Designing a minibinder against Clostridium CheW

A negatively charged glutamate stands out beside a largely hydrophobic stretch of CheW, a chemotaxis protein from Clostridium. That surface is the target of a 65-residue helical minibinder. Every structure and binding outcome here comes from computation, and none from measurement.

Target sequence: MDKIENKILIFRLGEDRYSTNISEIERILEYTETVHIPDAPNFVEGVINYEGHVIPVLNLCKKFNLDCCNKDCKDFKIIVVKRENRKFGVIVNNVYEVSSVSDEMVEMVPSITLSEKNNYIKGLVKIDGKIIILLDMERLLSKEESDQIF

Starting binder: GRYDKIVREELKGFNLSEEIVKKIVEKFEEVMKEEGFLDPEKISRLIIVTAAALYFKEIIKFLNQ

Predicted starting complex, target first:
């Protein structure tokens, strides 16, 4: 694989750090207020206008059932996930940095462990003595969730 | 099972219920059936990533405590 594909973006949900491969990210936006959608899953914060298209924005704190503080939204970012169709954004509490990772730093989730409920967890990354969850952003929406939203 | 003790030792500080620990042990036993040689540090990482995959919410706050 290309060495550039081994870079991760480190971001924050609540007080905890998370990451994803930089190749899964199309763009990072400053937070903008979403327009609420009735009857969407509770983790869908709403929609925004992204380059002339209406896209849903996910609240990962709600999707992961995390106790996140949401009282100061101006520091939030929206990560737009790279997809050909059915693009969506993800609200995060902050974006820290891009880091290079080697295979020794990463422990992938064994395939036998994966299920529809957890397939968005790609693995763990160990950086500077800290353990960071590596997310598969493409899998944040199950097939059923995607069909319900789009 | 064979890995019960080592999984429990690894998860000792995670404040997990017995039911959760039992399920992690069961899944880790399945994981180890597919693995060949593993050093202790790799086994430790596999236990943690298995636990995180199954019980992400319960694990996340303890990963760096």
């Amino acid at each position: 694989m290309d060495k550039i594909e081994n870079k991760i973006l480190i971001f924050r949900l609540g007080e905890d750090r998370y990451s994803t491969n930089i190749s899964e990210i199309e763009r990072i936006l400053e937070y903008t207020e979403t327009v609420h959608i009735p009857d969407a899953p509770n983790f869908v914060e709403g929609v925004i206008n992204y380059e002339g298209h209406v896209i849903p924005v996910l609240n990962l704190c709600k999707k992961f059932n995390l106790d996140c503080c949401n009282k100061d939204c101006k520091d939030f970012k929206i990560i737009v996930v790279k997809r050909e169709n059915r693009k969506f954004g993800v609200i995060v509490n902050n974006v820290y940095e891009v880091s290079s990772v080697s295979d020794e730093m990463v422990e992938m989730v064994p395939s036998i462990t994966l299920s529809e409920k957890n397939n968005y967890i790609k693995g763990l990354v160990k950086i500077d003595g800290k353990i960071i969850i590596l997310l598969d952003m493409e899998r944040l929406l199950s097939k059923e969730e995607s069909d319900q939203i789009f | 099972g064979r890995y019960d003790k080592i999984v429990r030792e690894e998860l000792k500080g995670f404040n997990l219920s017995e039911e959760i620990v039992k399920k992690i042990v069961e899944k880790f036993e399945e994981v180890m059936k597919e693995e060949g040689f593993l050093d202790p540090e790799k086994i430790s990482r596999l236990i943690i990533v298995t636990a995180a995959a199954l019980y992400f919410k319960e694990i996340i706050k303890f990963l760096n405590q």

At the start, the binder's second helix rests on the target's Pro110, Ile112 and Thr113. Its third lies along Glu107, Val109 and Leu124, and its fourth reaches Tyr18, Phe64, Ile131 and Ile133. Each candidate carries substitutions in the binder and is compared with the template, the best design so far.

Candidate 1. Does Lys22→Glu + Val31→Ile + Lys42→Glu + Phe56→Gly tend to improve or spoil predicted binding? Result: It spoils it badly. No reliable bound arrangement emerges. In the template, Lys22 has no steady contact, while Val31 rests on the target's Pro110 and Ile112, Lys42 pairs with Glu107, and Phe56 nestles among Tyr18, Phe64, Ile121 and Ile133. Losing the ring and reversing the charge near Glu107 are plausible causes, but neither is isolated.

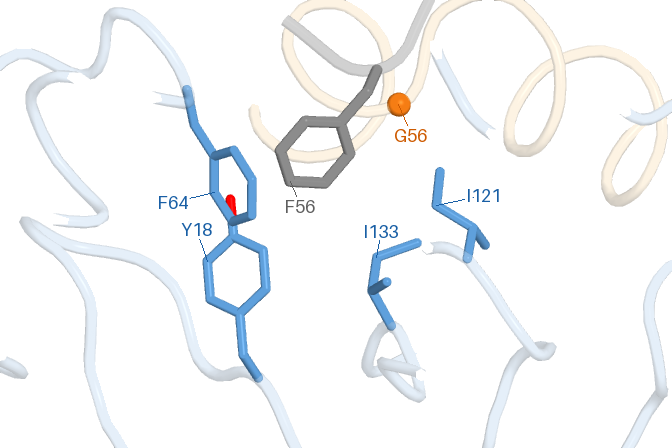
Phe56→Gly beside Tyr18, Phe64, Ile121 and Ile133, with the old side chain in gray, the new in orange and target residues in blue. These views use one predicted model apiece and draw its polar contacts as dashes; the discussion ignores those that don't recur across predictions.

Candidate 2. Would Lys61→Arg be a step backward for this binder? Result: No, a predicted step forward, and it becomes the template. Both side chains, on the fourth helix, only graze the target's Asp16. Elsewhere, the binder's Leu63 and Asn64 gain hydrogen bonds to the target's backbone at Ile131 and Arg17, and Ala52 meets Leu124. Arginine suits an acidic neighbor, but so does lysine, so the benefit may be indirect.

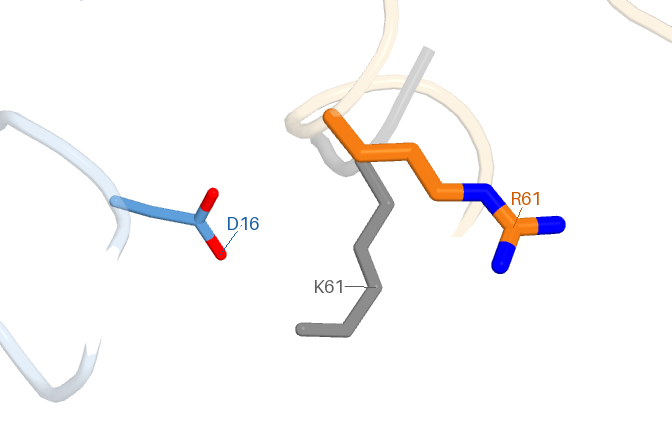
Lys61→Arg near the target's Asp16.

Candidate 3. What does Gly13→Lys do to the predicted strength of the complex? Result: It strengthens it, and the substitution joins Arg61 in the template. Neither residue makes lasting contact with the target, so the interface offers no explanation. Lysine favors helices more than glycine does and may steady the binder's first helix.

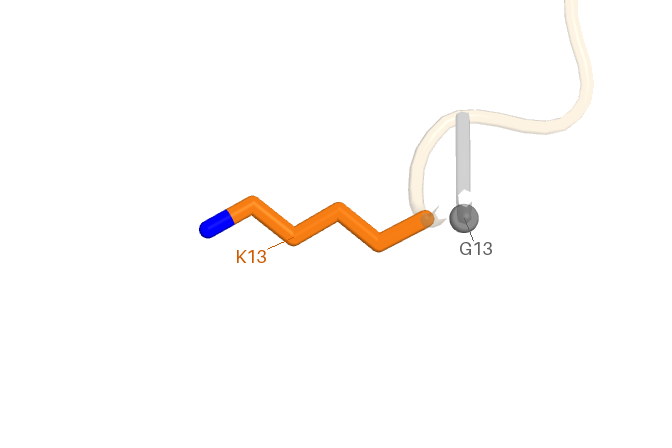
Gly13→Lys, with no target residue close enough to draw.

Candidate 4. Which word fits the predicted binding of Phe56→His: stronger or weaker? Result: Neither; it is about equal, and the template stays. Histidine keeps phenylalanine's contacts with the target's Tyr18, Phe64, Tyr120, Ile121 and Ile133, and adds hydrogen bonds to the tyrosines. A polar ring seems acceptable in this tyrosine-lined pocket, though the loss of backbone hydrogen bonds at binder residues 57, 63 and 64 may cancel any gain.

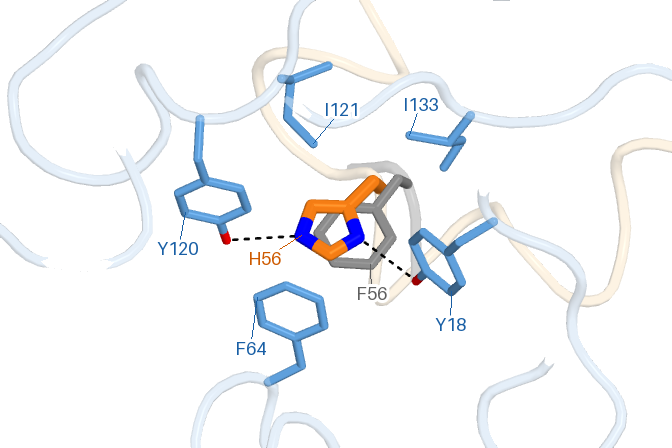
Phe56→His among the target's Tyr18, Phe64, Tyr120, Ile121 and Ile133.

Candidate 5. Is Thr50→Met likely to improve or spoil binding? Result: It is predicted to spoil it, and is dropped. Threonine, on the third helix, hardly reaches the target's Thr113, whereas methionine presses against it. However, the binder's Ala52 leaves Leu124, and Lys57 lets go of Phe64 and Leu66. The long side chain may shift how the helix sits, costing more than its new contact earns.

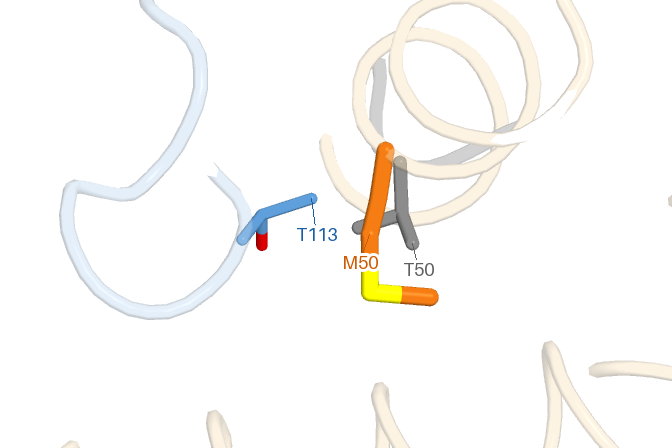
Thr50→Met beside the target's Thr113.

Candidate 6. Would Lys42→Arg set this binder back? Result: Yes, predicted binding worsens, so lysine stays. Both residues lie against the target's Glu107 and form a salt bridge with it, so the local contacts do not explain the decline. Farther away, the binder's Ala52 parts from Leu124 and Lys57 from Phe64 and Leu66, hinting at a shift that this template tolerates poorly.

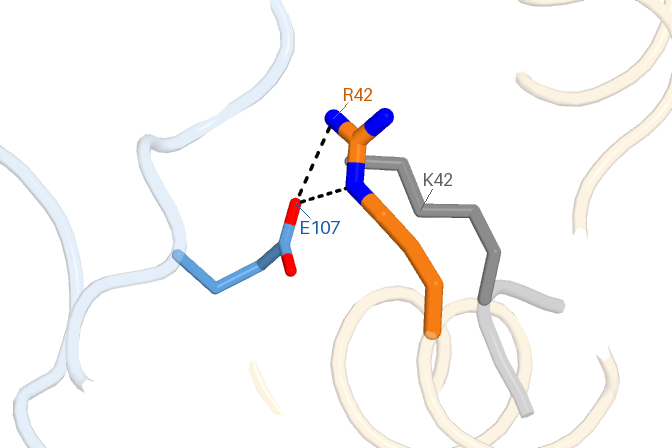
Lys42→Arg beside the target's Glu107.

Candidate 7. How does Lys27→Leu + Lys42→Glu + Ala52→Ser + Ile60→Val affect the strength of the complex? Result: It is predicted to weaken it greatly, and is discarded. The model finds no convincing way to dock it. In the template, Lys27 touches the target's Thr113, Lys42 pairs with Glu107, Ala52 meets Leu124, and Ile60 covers Asp16, Tyr18 and Ile133. As in candidate 1, Glu42 could repel Glu107, but a polar serine or shorter valine might also loosen the hydrophobic packing.

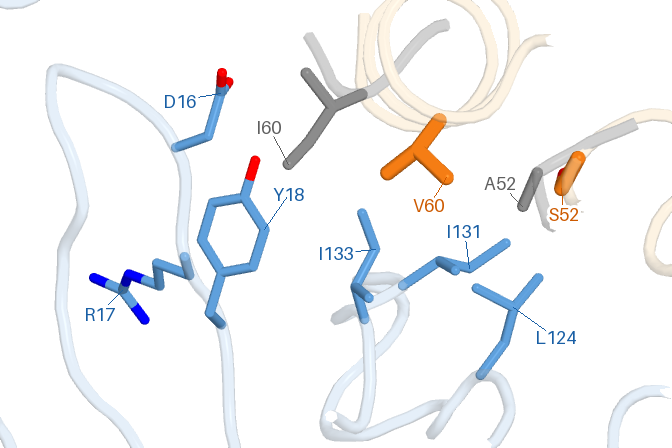
Ile60→Val and Ala52→Ser near the target's Asp16, Tyr18, Leu124, Ile131 and Ile133.

Candidate 8. Is the Leu63→Gln variant expected to bind more strongly or more weakly? Result: Far more weakly, so leucine stays. At the end of the fourth helix, leucine lies against the target's Ile131, and their backbones share a hydrogen bond. Glutamine still touches Ile131 and hydrogen-bonds to it and Lys130, but the binder's Asn64 loses its bonds to the Arg17 and Ile131 backbones. Polar contacts appear a poor replacement for leucine's hydrophobic fit.

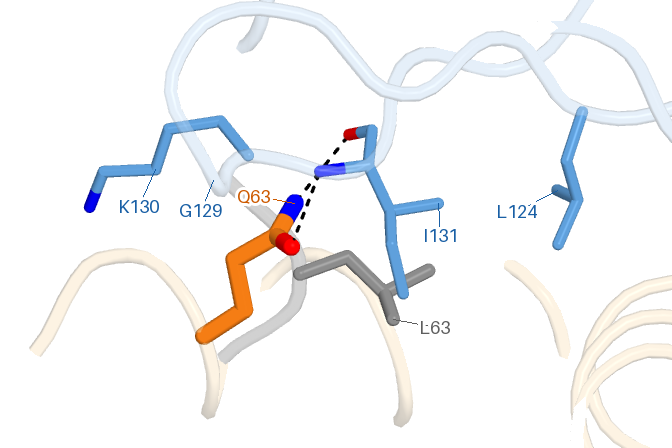
Leu63→Gln near the target's Leu124, Gly129, Lys130 and Ile131.

Candidate 9. Does Leu63→Met tend to help or harm binding? Result: The model predicts great harm, and the template is unchanged. Methionine still touches the target's Ile131, but the backbone hydrogen bond there disappears, as does the one from the binder's Asn64 to Arg17. Since methionine is also hydrophobic, leucine's branched shape probably matters as well.

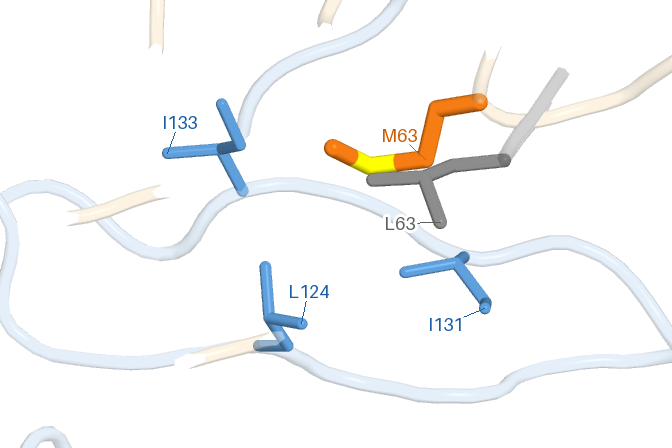
Leu63→Met near the target's Leu124, Ile131 and Ile133.

Candidate 10. Would Lys57→Arg be a step backward? Result: Yes, a large one in the prediction, and it is set aside. Lysine, on the fourth helix, hydrogen-bonds to the backbone of the target's Phe64 and leans on Leu66. Arginine rests on Asn65 instead, and the binder's Leu63 and Asn64 lose backbone hydrogen bonds. The charge is unchanged, so arginine's broader tip may be what fits poorly.

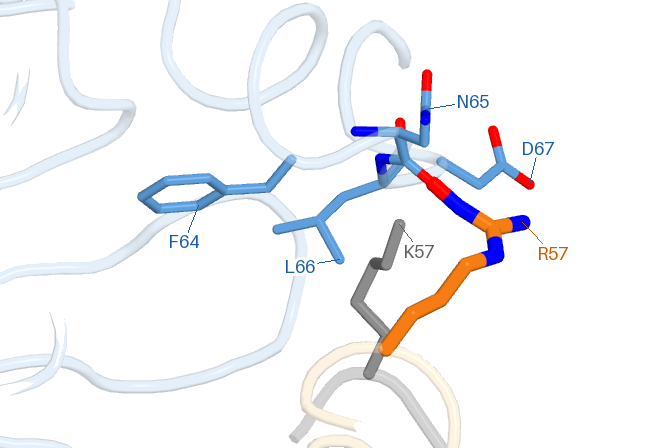
Lys57→Arg near the target's Phe64, Asn65, Leu66 and Asp67.

Candidate 11. What does Glu35→Tyr do to the computed strength of the complex? Result: Nothing notable, and it is not kept. The glutamate sits in a binder loop without a steady partner, and tyrosine only brushes the target's Pro110. A ring at the rim probably buries too little surface to matter.

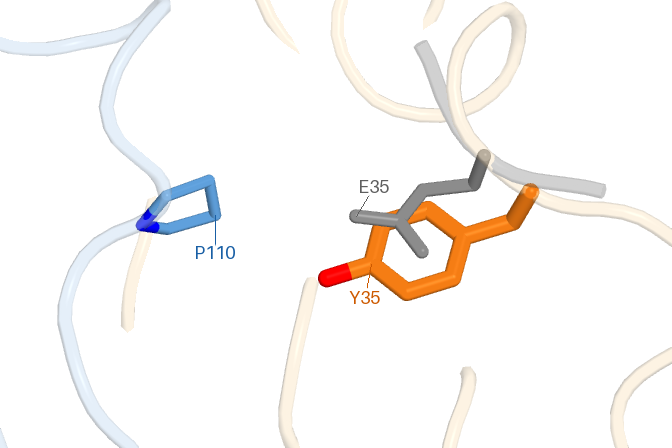
Glu35→Tyr near the target's Pro110.

Candidate 12. Stronger or weaker: which describes the predicted binding of Val31→Thr? Result: Weaker, so valine remains. From the second helix, valine touches the target's Pro110 and Ile112, while threonine keeps only Pro110. The side chains are similar in size, but threonine swaps a methyl group for a hydroxyl, which likely suits this nonpolar patch less well.

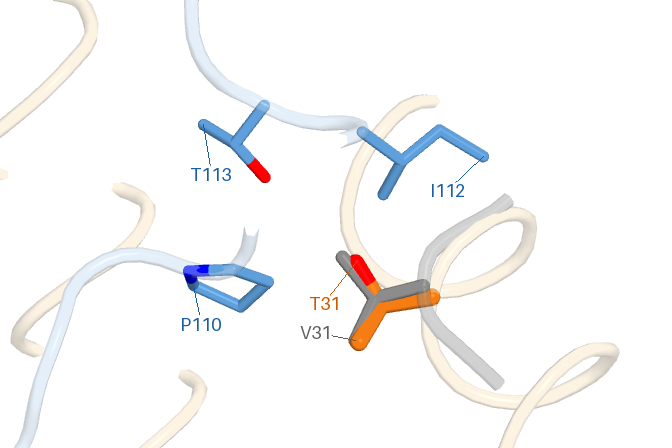
Val31→Thr near the target's Pro110, Ile112 and Thr113.

Candidate 13. Should we expect Leu63→Glu to improve or spoil binding? Result: It is predicted to spoil it severely, and leucine is retained. Glutamate touches the target's Ile131 but loses the backbone hydrogen bond, and the binder's Asn64 again releases Arg17. A charge is probably costly on this hydrophobic surface. Like glutamine and methionine, glutamate also lacks leucine's compact, forked hydrocarbon end.

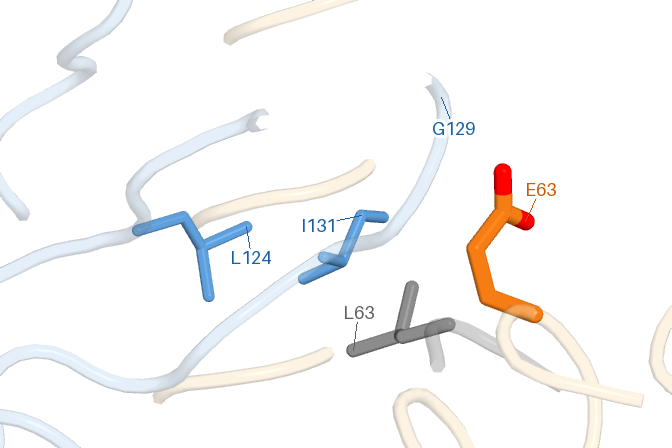
Leu63→Glu near the target's Leu124, Gly129 and Ile131.

Candidate 14. Would Thr50→Ile move this binder backward? Result: No, the prediction is more like standing still, and the template holds. Isoleucine trades threonine's faint contact with the target's Thr113 for packing against Pro110. The binder's Lys27 gains a hydrogen bond to Ile112, while residues 57, 63 and 64 lose backbone hydrogen bonds. Branched like threonine, isoleucine may fit more easily than methionine does.

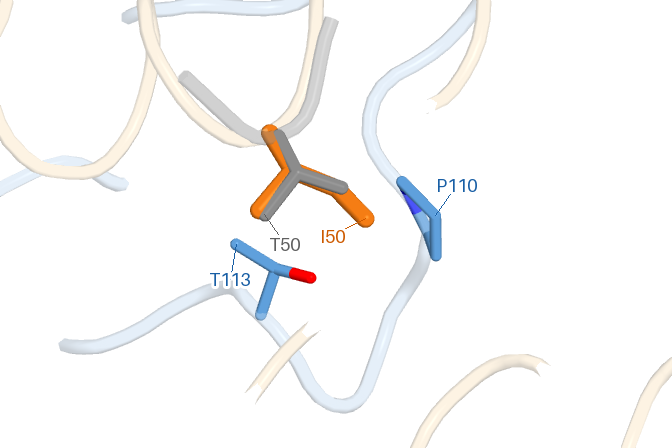
Thr50→Ile near the target's Pro110 and Thr113.

Candidate 15. What does Glu34→Lys + Lys42→Arg + Ala52→Val + Phe56→His do to the strength of the complex? Result: It is predicted to strengthen it, and all four substitutions enter the template. Lys34 gives up glutamate's slight contact with the target's Ile112, and Arg42 keeps the salt bridge to Glu107. Val52 reaches Ile133 as well as Leu124. His56 leaves Tyr18 and Ile133, stays against Phe64 and Ile121, and hydrogen-bonds to Tyr120. Valine may fill hydrophobic space that alanine leaves open, but no single substitution can take the credit. Alone, Arg42 is predicted to hurt and His56 to change little, so context seems to matter.

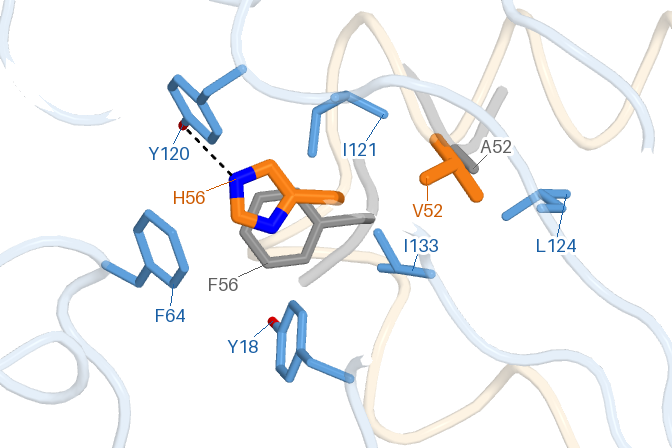
Phe56→His and Ala52→Val among the target's Tyr18, Phe64, Tyr120, Ile121, Leu124 and Ile133.

Candidate 16. Which word suits the modelled binding of Val52→Met: stronger or weaker? Result: Weaker, so valine stays. Both residues touch the target's Leu124 and Ile133. The binder's His56 regains Tyr18, but Lys57 loses Phe64. The contacts give no clear cause, though the longer, more flexible methionine may crowd a space that valine already fills.

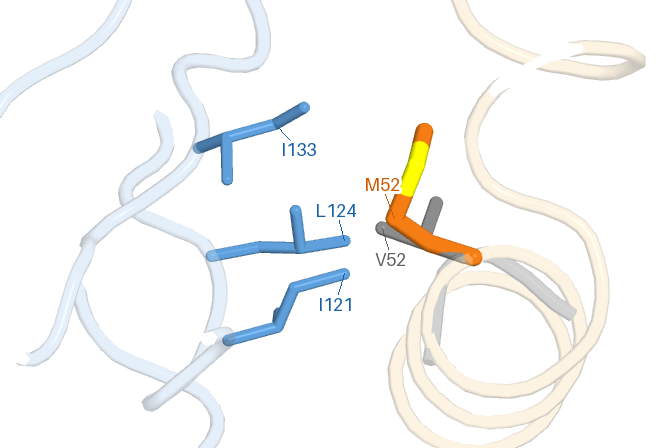
Val52→Met near the target's Ile121, Leu124 and Ile133.

The best design is candidate 15, which carries Gly13→Lys + Glu34→Lys + Lys42→Arg + Ala52→Val + Phe56→His + Lys61→Arg. It is predicted to bind far better than the starting binder, and its interface is modelled with confidence.

Final binder: GRYDKIVREELKKFNLSEEIVKKIVEKFEEVMKKEGFLDPERISRLIIVTAVALYHKEIIRFLNQ

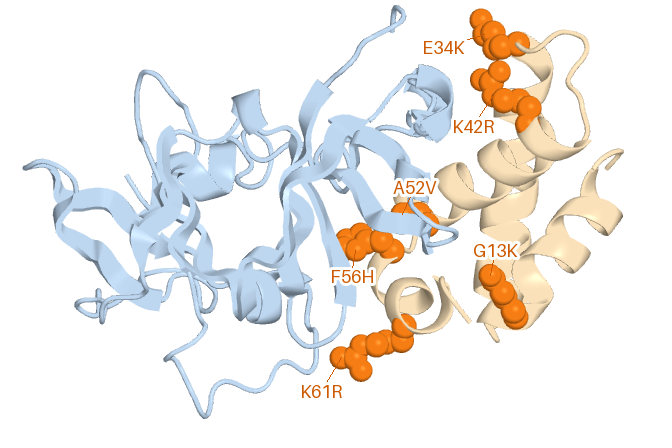
The whole final complex, with the target in pale blue, the binder in pale orange and side chains that differ from the start as orange spheres.

What does this target want from a binder? The predictions favor a compact hydrophobic center, with binder residues Ile48, Val49, Val52 and Ala53 covering the target's Val109, Leu124 and Ile133. On either side, they favor valine at binder position 31 against Pro110, a phenylalanine or histidine ring at 56 beside Phe64 and Tyr120, and Ile60 over Tyr18. Leucine at 63 is strongly preferred against Ile131, whose backbone also hydrogen-bonds to the binder's Asn64.

Around this center, the predictions favor positive side chains at binder positions 42 and 45 facing Glu107, and arginine at 61, which forms a salt bridge with Asp16 in the final model. Lysine is preferred at 57 and, away from the interface, at 13. They disfavor methionine at 50, 52 or 63, threonine at 31, glutamine or glutamate at 63, and arginine at 57. Glutamate at 42 and glycine at 56 also look risky, although each appears only alongside other substitutions.